Q: The target is a hemerythrin domain-containing protein from Acidobacteriota: MPRRHDSLIPLSHQHQHALALAVIIRRRFGVENGEDAWLEEMLAKAQNAYRAELAGHFEVEESVLFPEMERNLGKLDLVAELLVVHQKLHVIIKGLETNPALSGLDELSALLEAHVHKEERRLFAEFEARMPADEALKIGREIDARLKKVCPGI

The starting minibinder is: MSKEEKIKIFSEVLKSNSGDSKEAVEDIVDIAKLAPDDEEELIKVLTEVLKGNSKLLKKVIEAIKNS

Modelled complex:
Amino acid sequence: MPRRHDSLIPLSHQHQHALALAVIIRRRFGVENGEDAWLEEMLAKAQNAYRAELAGHFEVEESVLFPEMERNLGKLDLVAELLVVHQKLHVIIKGLETNPALSGLDELSALLEAHVHKEERRLFAEFEARMPADEALKIGREIDARLKKVCPGI
Amino acid sequence: MSKEEKIKIFSEVLKSNSGDSKEAVEDIVDIAKLAPDDEEELIKVLTEVLKGNSKLLKKVIEAIKNS
Repeated sequence: MPRRHDSLIPLSHQHQHALALAVIIRRRFGVENGEDAWLEEMLAKAQNAYRAELAGHFEVEESVLFPEMERNLGKLDLVAELLVVHQKLHVIIKGLETNPALSGLDELSALLEAHVHKEERRLFAEFEARMPADEALKIGREIDARLKKVCPGI
Repeated sequence: MSKEEKIKIFSEVLKSNSGDSKEAVEDIVDIAKLAPDDEEELIKVLTEVLKGNSKLLKKVIEAIKNS
């Protein structure tokens, strides 16, 4: 398999966890024990993932990766798109805490899955194709350091 | 993800009757590719998940190597 640029590996590992959660929700893994119990379990998983990784993941992308890519490459319409999706994900997850619903979980799952694929297939590909090597390494060190500060599960 | 978590998730994705086996393989490949540090470990996980279905196992391994 092609190797992800070392500077992006920590973010891709978090994407693996997020994508697995999205697929579990979409495929209804574990729902046989009852829909209400399943909903409660998936909400707990989503809240834990958000607290442990996703909130910090979005913060590091917004404060380090996105600004540094645009400083080096110029304005990227893709970054504007991704920022909108981050806000939608915050709203959906917070809304599920107060109004749990299967439709909200499905919205979360679909949006999260599409978002992970967009970052991996488009944003990270752009980084790997266009970022100067020395800048990519500097950004990777900053990403790693910031993730350790803002993601309790790291 | 731990090896055991991957086995559990991939087994359930393959047992799902919500789609065909092609979609299940694509989901597994997409998840696996995001932590590709040990291809040998991934093949061991997939071999355990797909024991008894060597045709599908070969298809999945080829999809991972060609991605």

A: Every structure and binding verdict here comes from computation rather than experiment.

Q: Is the design with M1Q and P36T predicted to bind more strongly or more weakly than the starting binder?

A: Much more strongly, and it becomes the parent sequence. The binder's M1 lies against target Q16 and A20, with a backbone hydrogen bond to Q16, whereas Q1 hydrogen-bonds to both H13 and Q16. An amide plausibly suits this polar patch. In a binder loop, T36 rests against the target's M1, which P36 only grazes. The two mutations arrive together, so neither can claim the gain alone.

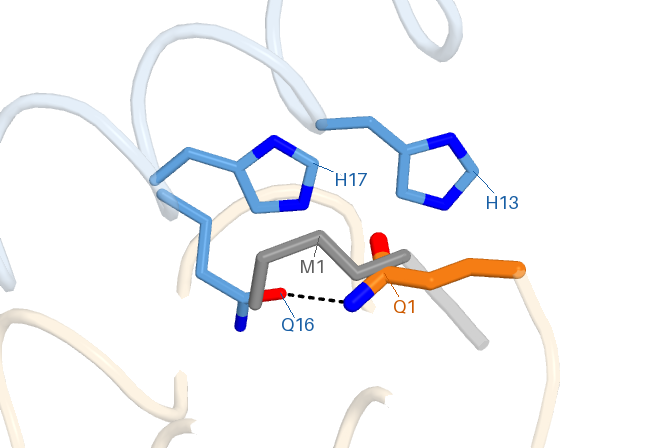
M1Q beside target H13, Q16 and H17, with the old binder overlaid on the new pose, the old side chain gray, the new one orange and target residues blue. Dashes in these pictures mark polar contacts in a single prediction; the discussion ignores those that don't recur across predictions.

Q: Would you tag the prediction for D30A as better, worse or a tie?

A: Far worse, so D30 stays. From the binder's second helix, this aspartate forms a salt bridge with target R121. Alanine has no charge and only brushes target L19 and H117, so the lost bridge is the likely cost.

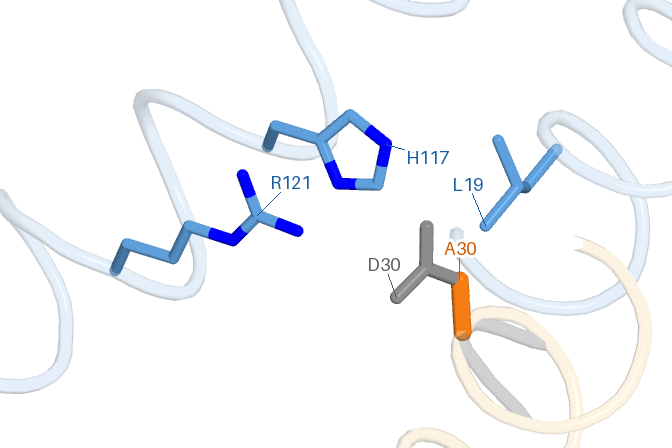
D30A with target L19, H117 and R121.

Q: How would L34M change the binder's engagement with the target?

A: It weakens predicted engagement and is dropped. The binder's loop residue L34 nestles against target H15, Q16, L19 and E120. Methionine keeps all of these and adds V116, so the contacts don't explain the loss. A flexible, unbranched chain may cost more to hold in place.

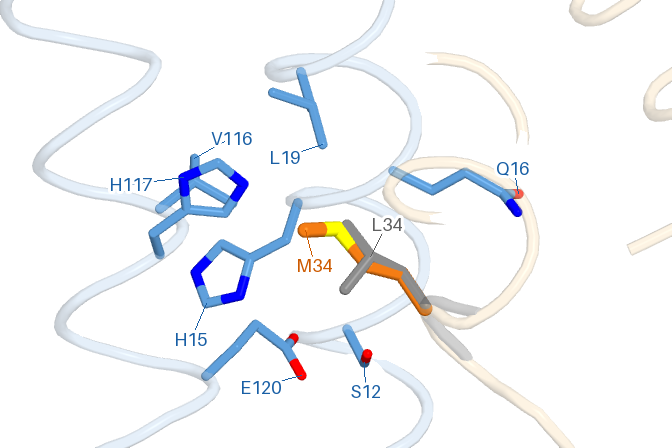
L34M among target H15, Q16, L19, V116 and E120.

Q: What happens to predicted affinity with D38S?

A: It holds about steady, and the parent sequence keeps D38. Neither side chain makes lasting contact with the target from this loop position.

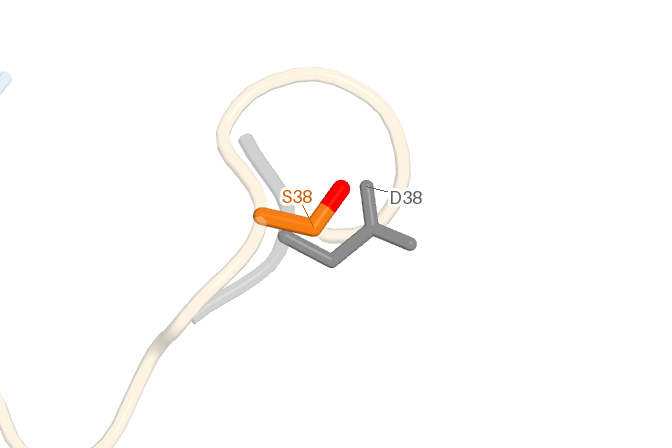
D38S, with no target residue near enough to draw.

Q: Is the I31Y design a stronger or weaker binder than the parent sequence?

A: Far weaker in the predictions, so I31 remains. This second-helix isoleucine sits on target L19, A20 and V23 while its backbone hydrogen-bonds to Q16. With tyrosine, the binder cannot be placed reliably. The ring may be too bulky for that hydrophobic patch.

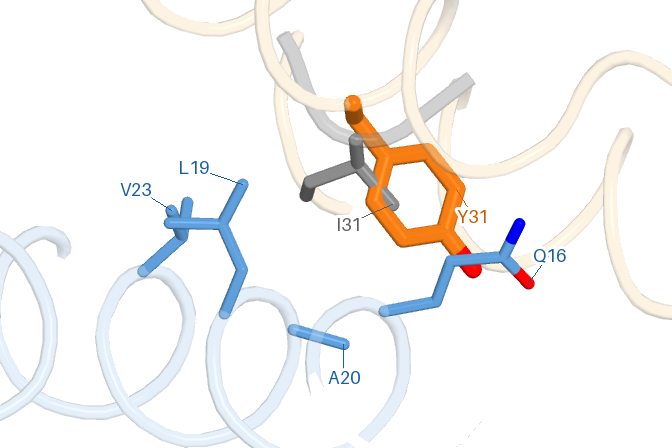
I31Y with target Q16, L19, A20 and V23.

Q: Better, worse or a tie for E5Q, E12L and E23M together?

A: Far worse as modelled, and none is kept. In the binder's first helix, E5 has no stable target contact, while E12 touches target I24 and forms a salt bridge with K45, close to the like-charged E41. Binder E23, in the second helix, skims target R27. The new design has no dependable pose, and the damage can't be assigned to any one of the three lost charges.

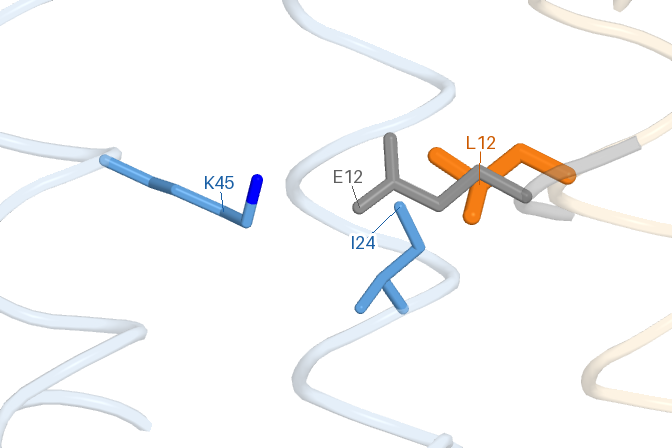
E12L with target I24 and K45.

Q: What does A24V do to engagement?

A: It leaves predicted engagement essentially unchanged, so A24 stays. Both residues only graze target R27 from the second helix, and valine's extra carbons find no new partner.

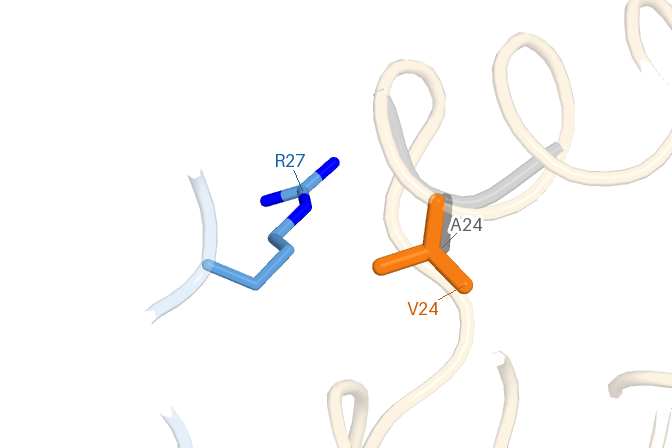
A24V beside target R27.

Q: Describe the change in predicted affinity from F10I.

A: It falls sharply, and F10 is retained. This first-helix residue hardly reaches target Q16, so its target contacts don't account for the drop, yet the isoleucine design has no trustworthy placement. Perhaps the ring supports the binder's own fold.

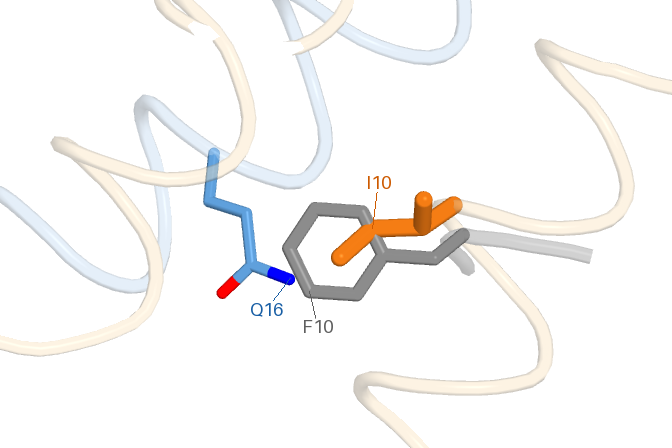
F10I beside target Q16.

Q: Do I31V and A35S together make a stronger or weaker binder?

A: Neither. Predicted binding is about on par with the parent sequence, which stands. The shorter V31 keeps target L19 and A20 but trades contact with V23 for Q16. In the binder's loop, S35 gives up alanine's hold on target S12 and H13. Meanwhile, binder D30 and T36 gain hydrogen bonds to target H117 and H13, respectively, so gains and losses may cancel.

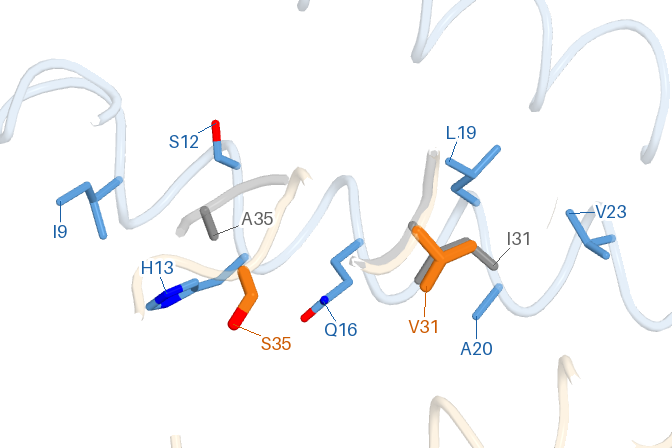
I31V and A35S with target S12, H13, Q16, L19, A20 and V23.

Q: Which tag fits D27G: better, worse or tie?

A: Worse, by a wide predicted margin, so D27 stays. From the second helix it leans on target V23 and forms salt bridges with both R26 and R27, despite the nearby E113. The glycine design has no reliable bound arrangement. Glycine cannot make those bridges and tends to loosen helices, and either effect could matter.

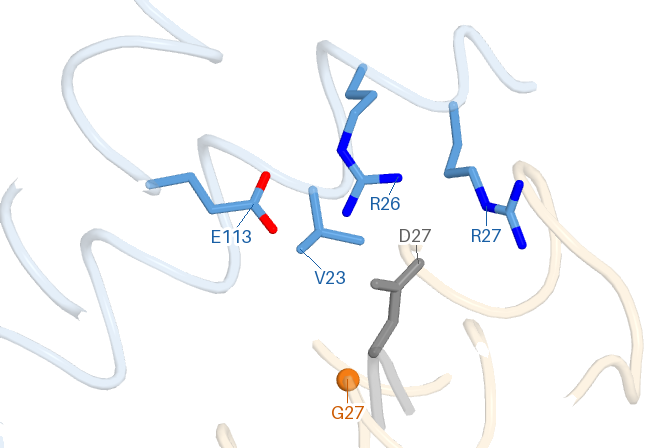
D27G overlaid on the parent's pose, with target V23, R26, R27 and E113.

Q: How would I31L with E39R change engagement?

A: The pair greatly weakens computed engagement and is discarded. Like valine, L31 touches target Q16, L19 and A20 but misses V23. In the binder's third helix, E39 hydrogen-bonds to the backbone of target M1, which R39 merely brushes. Binder L34 and A35 also lose their backbone hydrogen bonds to target Q16 and S12. Either mutation could be unsettling that loop.

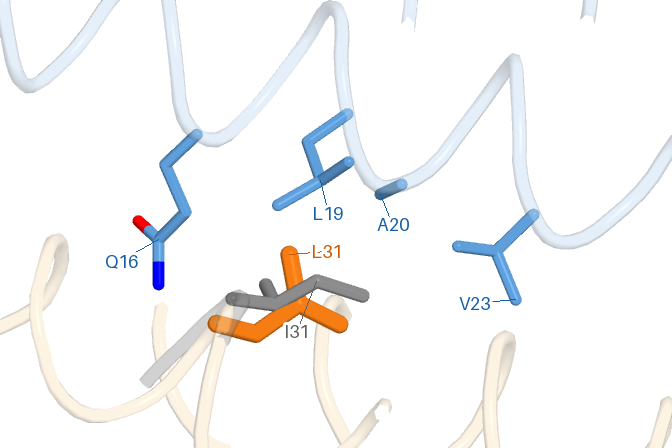
I31L with target Q16, L19, A20 and V23.

Q: How does predicted affinity respond to E12D, L34I and A35S?

A: It rises, and all three enter the parent sequence. Binder D12 loses glutamate's salt bridge to target K45 and most of its contact with I24, but also escapes the like-charged E41. Binder I34 keeps leucine's partners and adds target S12. Position 35 leaves target S12 and H13 to lie against M1 and make a backbone-to-backbone hydrogen bond with R4. Binder D30 also gains a hydrogen bond to target H117.

The loop may now fit the target's N-terminus better. Still, A35S is also part of the earlier tie, and no mutation here is isolated.

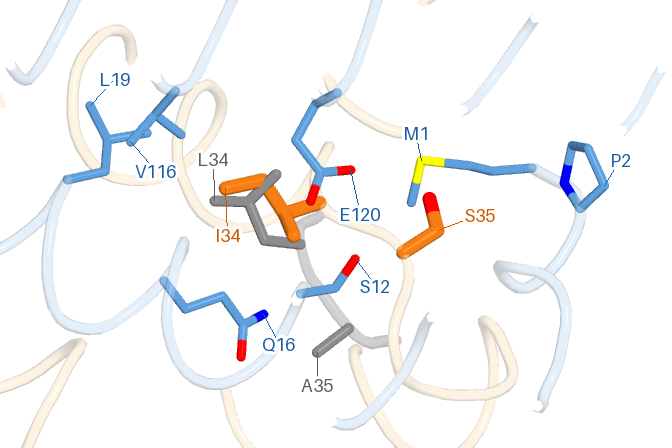
L34I and A35S with target M1, P2, S12, Q16, L19, V116 and E120.

Q: Is the S16W design stronger or weaker than this parent sequence?

A: Stronger in predicted binding, and W16 is carried forward. Serine at this first-helix position touches only target I24. Tryptophan keeps that contact and extends to E41, M42 and K45. Its broad ring probably covers both the hydrophobic side chains and the carbon stems of the charged ones. Elsewhere, binder V13 gains contact with target V23 and I24, and binder E26 forms a salt bridge with target R27.

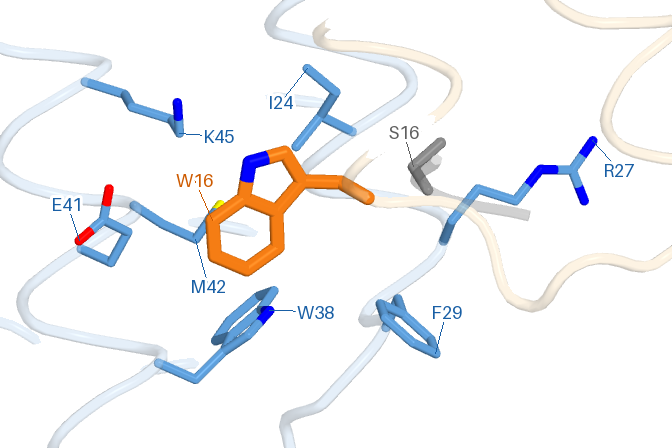
S16W among target I24, R27, F29, W38, E41, M42 and K45.

Q: Tag the design with K6E, D20N and N53E as better, worse or a tie.

A: A predicted tie, leaving the parent sequence as it is. Unlike lysine, E6 in the first helix reaches target Q16 and hydrogen-bonds to it. A backbone hydrogen bond to Q16 also passes from binder I34 to I31, with no evident net benefit. Binder loop positions 20 and 53 have no consistent target contact before or after.

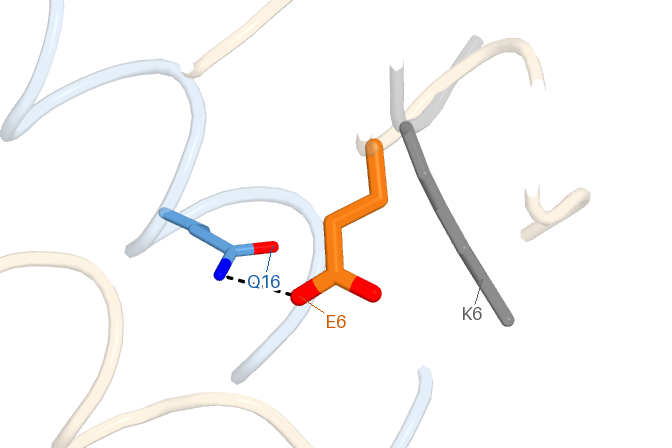
K6E beside target Q16.

Q: How would I31V and S67A affect engagement?

A: They weaken modelled engagement, and neither is adopted. V31 touches the same target residues as isoleucine, Q16, L19 and A20, and adds a backbone hydrogen bond to Q16. However, binder I34 loses its own bond to Q16, and binder V13 and S18 lose target I24 and F29, respectively. The binder's terminal position 67 makes no lasting contact either way, so valine is the likelier cause, though its earlier tie alongside A35S suggests that context matters.

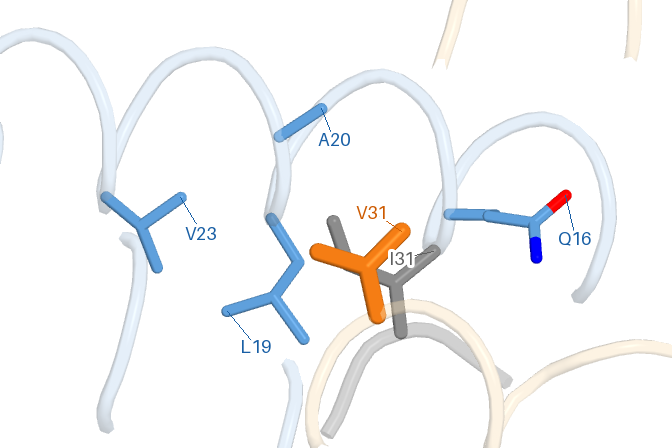
I31V with target Q16, L19, A20 and V23.

Q: What is the change in predicted affinity from W16S, T36P and D37P?

A: It falls steeply, and all three are dropped. Binder S16 keeps target I24 but gives up E41, M42 and K45. In the binder's loop, T36 lies against target S12 and H13 and hydrogen-bonds to R3 and Q16, whereas P36 rests only on target M1. P37 loses aspartate's faint contact with target R3. Losing the tryptophan probably hurts, given its effect alone, and the rigid prolines, which cannot donate hydrogen bonds, may add to the cost.

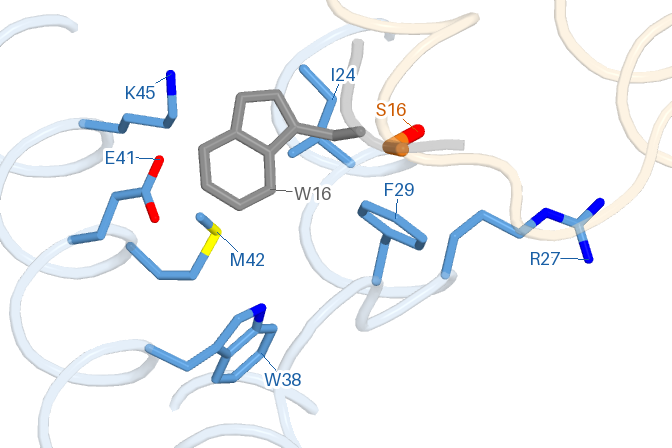
W16S among target I24, R27, F29, W38, E41, M42 and K45.

Q: Which design comes out best overall?

A: The one carrying M1Q, E12D, S16W, L34I, A35S and P36T. It is predicted to bind far better than the start, with a confidently modelled interface: QSKEEKIKIFSDVLKWNSGDSKEAVEDIVDIAKISTDDEEELIKVLTEVLKGNSKLLKKVIEAIKNS

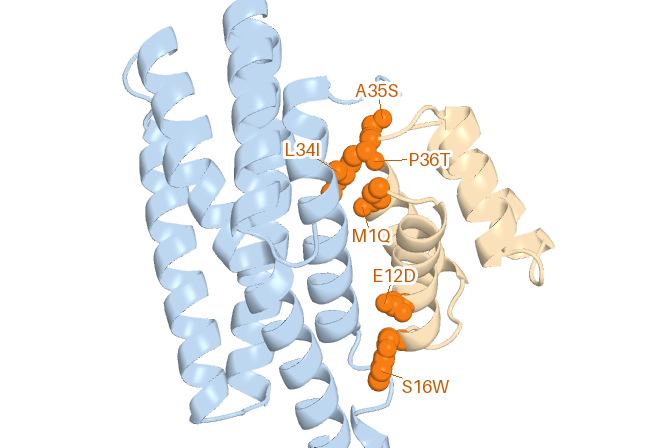
The whole final complex, with the target pale blue, the binder pale orange and side chains that differ from the start as orange spheres.

Q: What does this target want from a binder?

A: The predictions favor hydrophobic side chains along the target's L19, A20, V23 and I24: valine at binder position 13, isoleucine at 31, and a large aromatic at 16 that also reaches target M42. Beside these, they favor acids facing the target's arginines, with binder D27 pairing with R26 and R27, E23 and E26 with R27, and D30 with R121.

Around target S12, H13, Q16 and the N-terminus, the favored binder has an amide at position 1, a branched hydrophobic residue at 34, and small hydroxyl residues at 35 and 36, although the gains there come from combined mutations.

The predictions argue against removing the binder's acids at 27 or 30, putting tyrosine at 31 or methionine at 34, and swapping F10 for isoleucine. Leucine or valine at 31 and prolines at 36 and 37 also call for caution, though they appear only alongside other mutations.